# A nanobody against a BrnT family toxin

The surface this nanobody covers is a stretch of β-sheet, the end of a neighboring helix and the loops around them, where exposed aromatic and aliphatic side chains lie among acidic ones. It belongs to a BrnT family toxin from Acidobacteriota. Every structure and every effect described here comes from computational prediction, and none has been measured.

Target sequence: MFDWDRSNLRKIRAHRIKREEVEQALFNDPIPVYEQDVEGERRYVYYGETYAGRLLAVIVTERGDNIRVVTAYDLDAGQRRDYFERRAQGE

Starting nanobody: QVQLVESGGGLVQVGGSLRLSCVVSGSISRYFIMGWYRQAPGKRREMVADILGSSATNYAGSVKGRFTISRDNAKKTSYLQMNNVKPEDTGVYYCRLLSGGRYWGQGTQVTVSS

Predicted starting complex, target first:
Amino acid sequence: MFDWDRSNLRKIRAHRIKREEVEQALFNDPIPVYEQDVEGERRYVYYGETYAGRLLAVIVTERGDNIRVVTAYDLDAGQRRDYFERRAQGE
Amino acid sequence: QVQLVESGGGLVQVGGSLRLSCVVSGSISRYFIMGWYRQAPGKRREMVADILGSSATNYAGSVKGRFTISRDNAKKTSYLQMNNVKPEDTGVYYCRLLSGGRYWGQGTQVTVSS
């Protein structure tokens, strides 16, 4: 179950991203890029592609058995290049 | 070292049922995305089903209503229940894990006979 509330919906809306686009990116075989610890919380960064072809970075964490989206944003030029290079290498 | 081991593949008659299992071993994050993919000879590997967290699921249109993905976190196992199988379901089925990296199992053959 995705853990959506007013707070994380506001964050993605600031980037003009809809919750269904984030969910699509995570369900479309995303690329795990890195993990990080932020104030004792383990966060996971994925690059994903929506069904319409929009490329997103999606930052998630675990909340119990649920997935919480911390934020999401469009890939910049360097990140898009990294995404396509990884896909070409079989990722 | 994360390892994925699939089991439960084999020969099944059209209209029959089969249950695939994928056991994850090694150092495991509490957060991971699990899925099942399949590849028929001469075709690209395609998504069959994904499960994110304990209950967020997505299915390929061709299997929706016939296949069910589930997981047992205590056993670190994902299941694919295949019901009412069709000839086009024949292929090698791969378990996939996304958890700090992308991991694949070795694959298990499913053959649907008429």

Residues are numbered sequentially along each chain, not by an antibody scheme. The binder's CDR1 lies on the sheet, against the target's Y44, Y46, V60, E62 and I67. CDR2 covers the target's F2, L26 and F27 and reaches D65, while CDR3 runs along the target's D29, P30, P32 and E35. All mutations are in the binder, and each variant is built on and compared with the incumbent, the best design up to that point.

## CDR3 and the loops beside it

G100R puts a long, basic side chain on a CDR3 glycine whose backbone hydrogen-bonds to the target's E35. This variant is predicted to bind about as well as the incumbent, so the starting design stays. The arginine forms a salt bridge with E35 but also comes close to the target's R42, and hydrogen bonds from the binder's Y31 and Y37 disappear. The gain and the costs probably cancel.

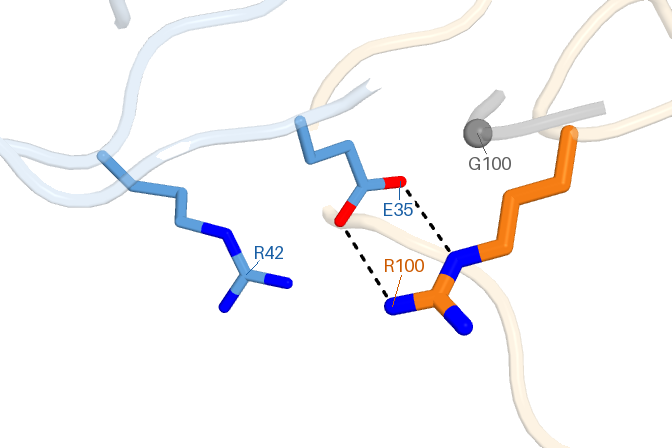
G100R beside the target's E35 and R42, with the old side chain in gray, the new one in orange and target residues in blue. In every panel, a dashed line is a polar contact in that particular model; some don't hold up in repeat predictions, and the text doesn't count them.

Y31D, F32Y and R96K come together. In CDR1, Y31 packs against the target's Y44, V60, E62 and I67, and F32 only grazes E62; in CDR3, R96 forms a salt bridge with the target's D29. The variant is expected to lose a great deal of affinity and is dropped. No reliable pose emerges, and the blame cannot be divided, though trading a well-packed ring for a carboxylate near E62 is one plausible cost.

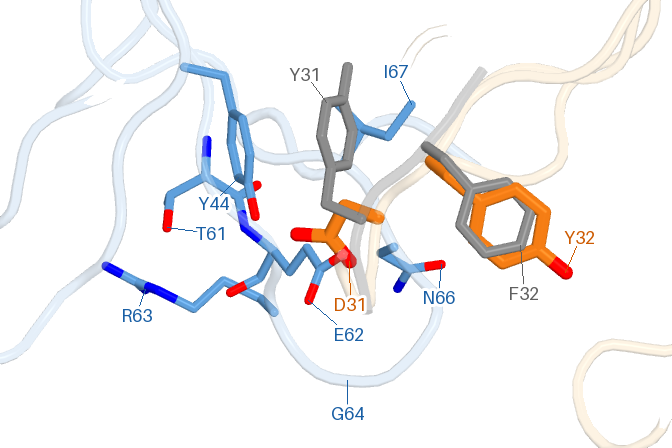
Y31D and F32Y laid onto the earlier design's pose, near the target's Y44, E62 and I67.

R102F replaces a CDR3 arginine that pairs with the target's D29, hydrogen-bonds to the backbone of P30 and rests on P32, close to the like charge of R87. Predicted binding under R102F is severely impaired, and the arginine stays. The complex has no dependable pose to inspect, but phenylalanine can make neither polar interaction, which suggests that they outweigh any repulsion from R87.

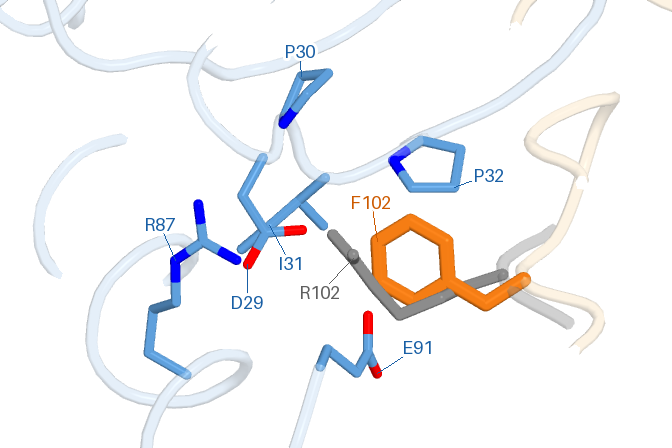
R102F with the target's D29, P30, P32 and R87.

T57S removes a methyl group from a CDR2 residue that just brushes the target's F27. In the prediction this neither helps nor hurts binding, and it is not carried forward. Serine makes the same marginal contact, so the methyl seems to contribute little.

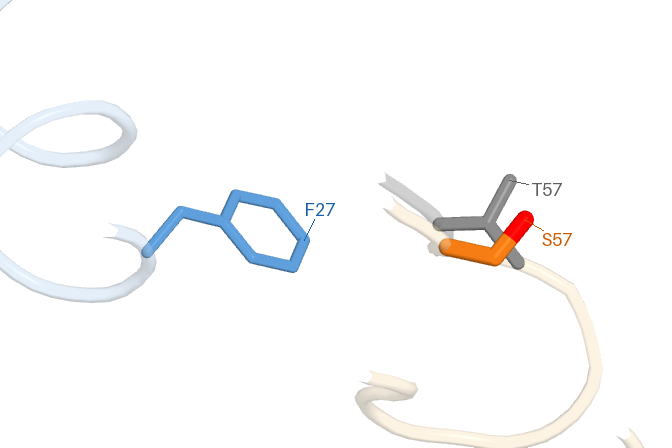
T57S near the target's F27.

## The sheet and its margins

R30S shortens a CDR1 arginine that forms a salt bridge with the target's E62. With this mutation, contact with the target should strengthen, and the variant becomes the incumbent. S30 hydrogen-bonds to the target's Y44, and the binder's S54 gains a hydrogen bond to the backbone of D65.

CDR1 also rearranges: Y31 withdraws until it only skims the target's E62, and F32 takes its place on the sheet. An exposed salt bridge is often worth little, since both partners are well solvated apart, and giving this one up may let the loop settle more favorably.

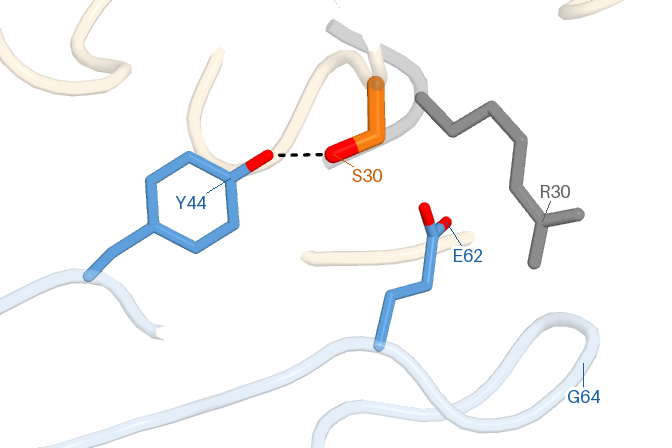
R30S with the target's Y44, E62 and G64.

R102Y returns to the CDR3 arginine, which still pairs with the target's D29 and bonds to the backbone of P30. This variant is a weaker predicted binder than the incumbent and is set aside. Tyrosine keeps a hydrogen bond to that backbone and packs against P32, but the salt bridge is gone. Both aromatic replacements lack the positive charge, the likely common reason for their losses.

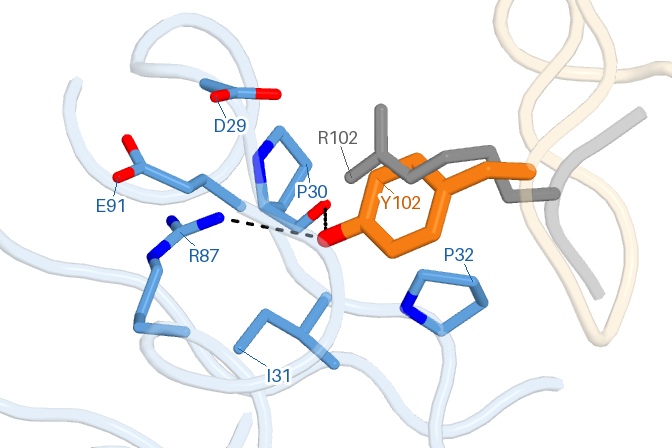
R102Y with the target's D29, P30, P32 and R87.

F32Y, I33Y and S54N alter CDR1 and CDR2 at once. F32 now lies against the target's Y44, V60, T61, E62 and I67, I33 rests on Y46, and S54 packs and hydrogen-bonds against D65. The variant loses much of its computed affinity, so the incumbent stands. It yields no trustworthy pose. Enlarging adjacent side chains that already touch the sheet could crowd the interface, but no single mutation can be held responsible.

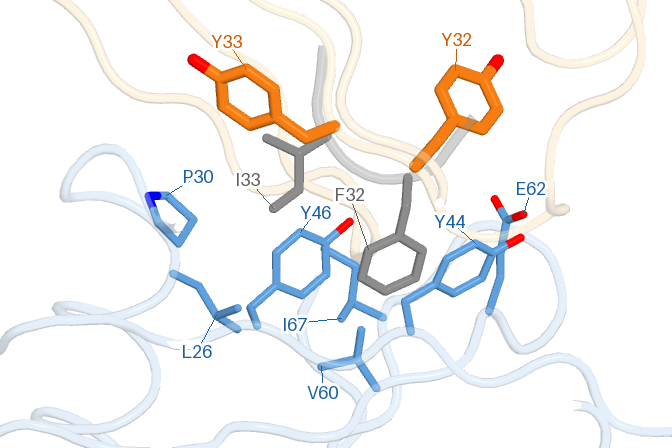
F32Y and I33Y laid onto the earlier design's pose, among the target's Y44, Y46, V60, E62 and I67.

Y31S removes the CDR1 ring that now hardly reaches the target's E62. Modelled binding is preserved, and the incumbent is retained. The serine tucks against the target's Y44 and E62, while the binder's F32 loses touch with Y44 and I67. With S30 in place, the tyrosine appears dispensable.

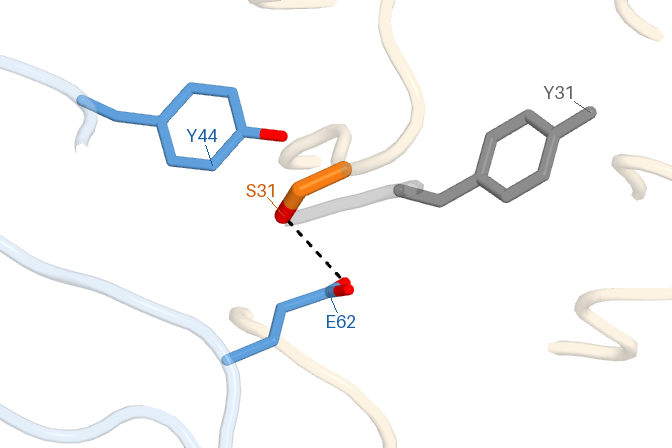
Y31S with the target's Y44 and E62.

G101A adds a methyl group in CDR3, where the glycine is at the limit of contact with the target's P32 and E35. It makes no appreciable difference to predicted binding and is not kept. Alanine only grazes P32, probably burying too little to matter.

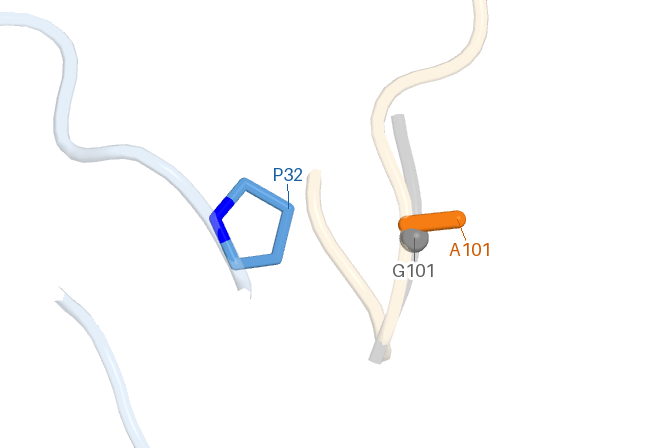
G101A near the target's P32.

F32Y, now on its own, adds a hydroxyl to the CDR1 ring seated on the target's Y44, V60, T61, E62 and I67. Contact with the target should weaken, so phenylalanine remains. Y32 holds no consistent contact, and the binder's Y31 moves back onto the target's Y44 and V60. The site seems to have no comfortable place for the hydroxyl, which needs both room and a hydrogen-bond partner. That may have contributed to the losses of both combinations containing F32Y, although they were larger.

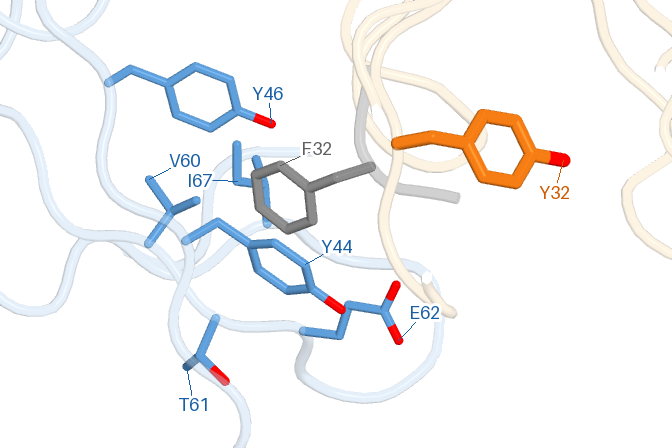
F32Y with the target's Y44, Y46, V60, T61, E62 and I67.

## The helix end and the flank of CDR1

D50Y places an aromatic ring in CDR2 where aspartate packs against the target's F27. The variant is computed to bind more weakly than the incumbent and is discarded. Y50 reaches both F27 and P30, but the binder's R102 loses its hydrogen bond to the P30 backbone and packs on the target's I31 and P32 instead. The bulky ring may be gaining its contact at the expense of a useful CDR3 interaction.

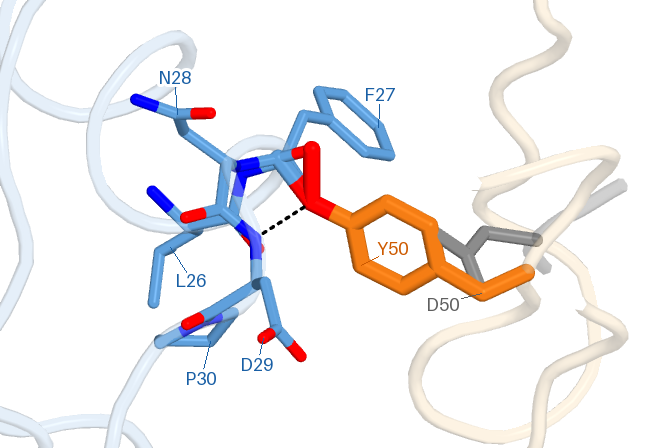
D50Y with the target's F27, D29 and P30.

S29E changes a CDR1 serine that hydrogen-bonds to the target's Y44. The variant is expected to keep its affinity, with no gain to justify adopting it. Glutamate makes only glancing contact with the target's Y44 and E62, and the binder's S54 picks up a hydrogen bond to N66. The serine's own bond is apparently not essential.

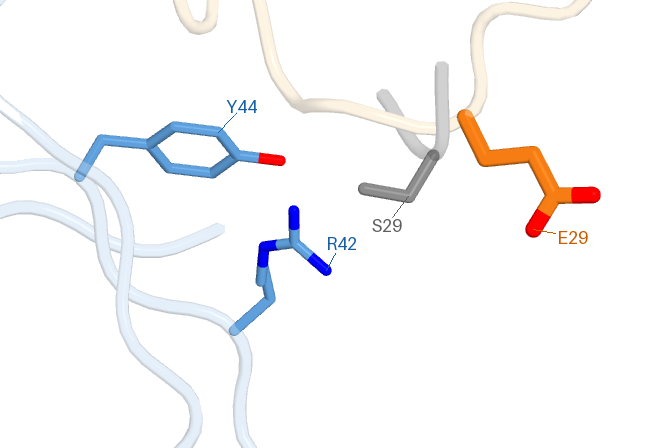
S29E with the target's R42 and Y44.

T57P introduces proline at the CDR2 position that brushes the target's F27. Predicted binding is impaired, and threonine stays. The proline makes no stable contact, and the whole pose shifts: the binder's I33 moves from the target's Y46 to F27, L52 leaves L26 and reaches M1, and S30 loses its bond to Y44. Since serine was tolerated here, the likely cause is the backbone, which proline restricts and deprives of an amide hydrogen.

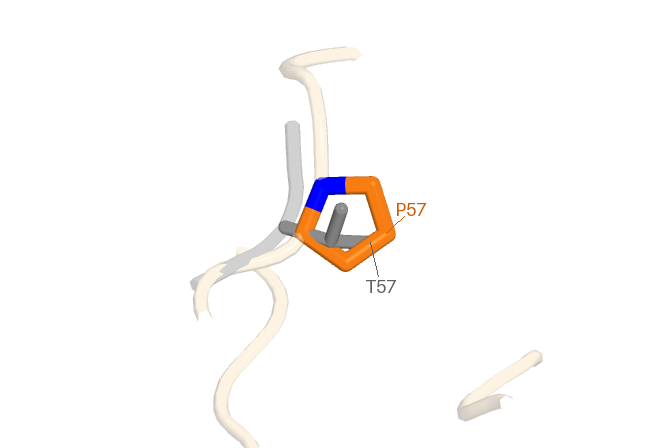
T57P, with the old binder laid onto the new pose and no target residue close enough to be drawn.

S29F puts a ring in place of the CDR1 serine bonded to the target's Y44. This badly hurts binding in the prediction, and the variant is rejected. No convincing pose remains, so contacts cannot explain the result. Glutamate gave up the same hydrogen bond harmlessly, which points toward phenylalanine's rigid bulk or its effect on the shape of the loop.

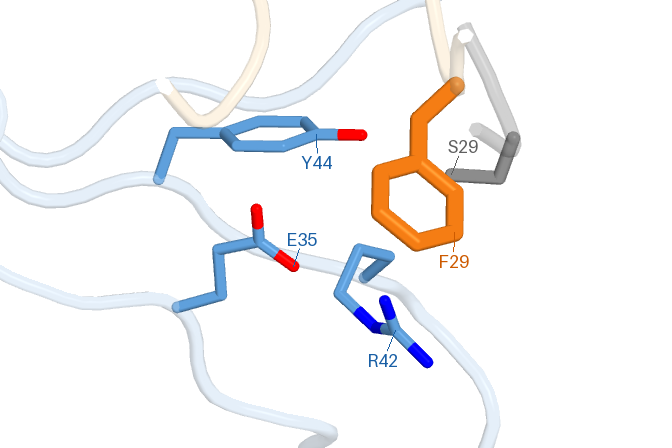
S29F with the target's E35, R42 and Y44.

## The nonpolar faces under CDR1 and CDR2

F32L exchanges the CDR1 ring on the target's Y44, V60, T61, E62 and I67 for a branched aliphatic side chain. Contact with the target should strengthen greatly, and this variant becomes the incumbent. L32 packs against Y44, Y46, E62 and I67. Around it, the binder's I33 moves from the target's Y46 to L26, L98 reaches Y46, and S54 gains a hydrogen bond to N66 while losing one to the D65 backbone.

Read alongside F32Y, this suggests a site that prefers a compact, nonpolar side chain. Leucine may fit against the target's tyrosines in a way that a flat ring cannot.

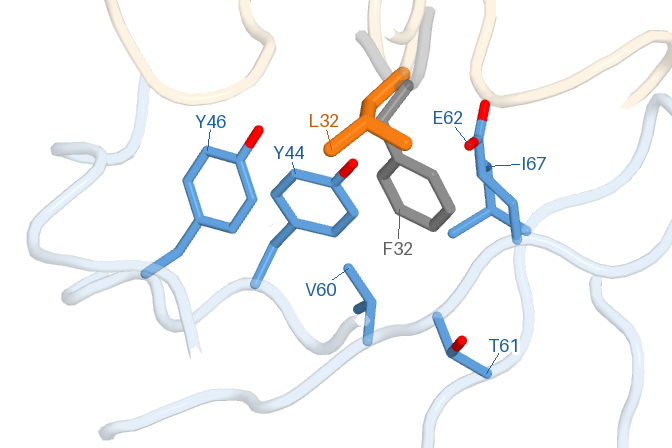
F32L with the target's Y44, Y46, V60, T61, E62 and I67.

D50T, S54R and A56V all fall in CDR2. D50 packs on the target's F27, S54 lies against D65 and hydrogen-bonds to it and to N66, and A56 touches M1 and F2. The variant is a stronger predicted binder than the incumbent and replaces it.

T50 keeps the F27 contact without a negative charge, R54 forms a salt bridge with D65, and V56 extends its packing to F27 and I67. In CDR1, S29 and S30 now hydrogen-bond to the target's E35, I33 returns to Y46, and L32 leaves I67. Better charge complementarity and fuller nonpolar packing are both plausible reasons, but the credit belongs to the set.

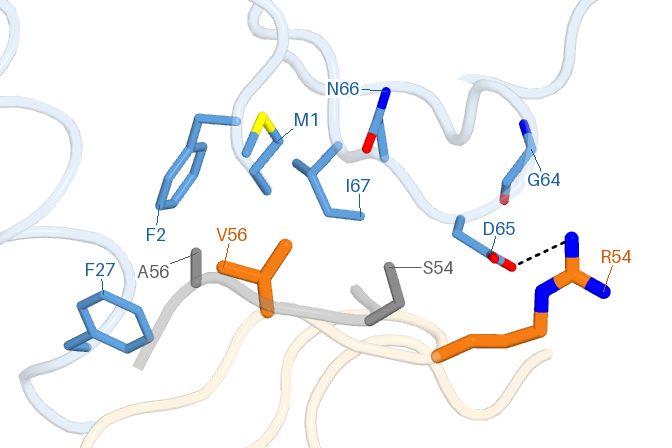
A56V and S54R with the target's M1, F2, F27, D65 and I67.

## What this surface asks of a binder

That last variant is the best overall. It carries R30S, F32L, D50T, S54R and A56V, has a confidently modelled interface, and is predicted to bind far better than the starting nanobody.

Final nanobody: QVQLVESGGGLVQVGGSLRLSCVVSGSISSYLIMGWYRQAPGKRREMVATILGRSVTNYAGSVKGRFTISRDNAKKTSYLQMNNVKPEDTGVYYCRLLSGGRYWGQGTQVTVSS

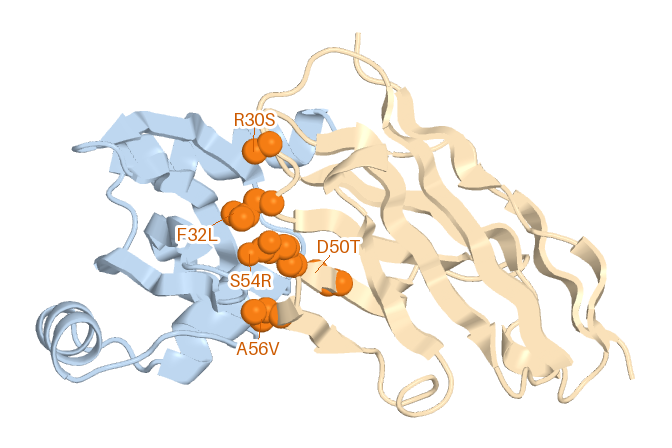
The final complex, with the target in pale blue, the binder in pale orange and side chains that differ from the start as orange spheres.

The predictions favor modestly sized nonpolar side chains on the target's aromatic surfaces. The clearest case is leucine at binder position 32, against the target's Y44 and Y46, helped by a small polar residue at position 30. In CDR2, the binder's L52 and V56 cover the target's F2, F27 and I67, with T50 alongside, although L52 was never varied and the other two were tested only in combination.

Around that core, the predictions favor basic and hydrogen-bonding groups facing the target's acids. The binder's R102 at the target's D29 has the most direct support. The final model also pairs the binder's R96 with D29, R54 with D65, and several serines with E35. A salt bridge is no guarantee, however: adding one from binder position 100 brings no predicted gain, and the design improves when position 30 gives one up.

The changes to avoid, by these predictions, are aromatic rings in place of the binder's R102, phenylalanine at 29, tyrosine at 32 or 50, and proline at 57. Binder positions 31, 100 and 101 tolerate the single substitutions tried but show no benefit from them.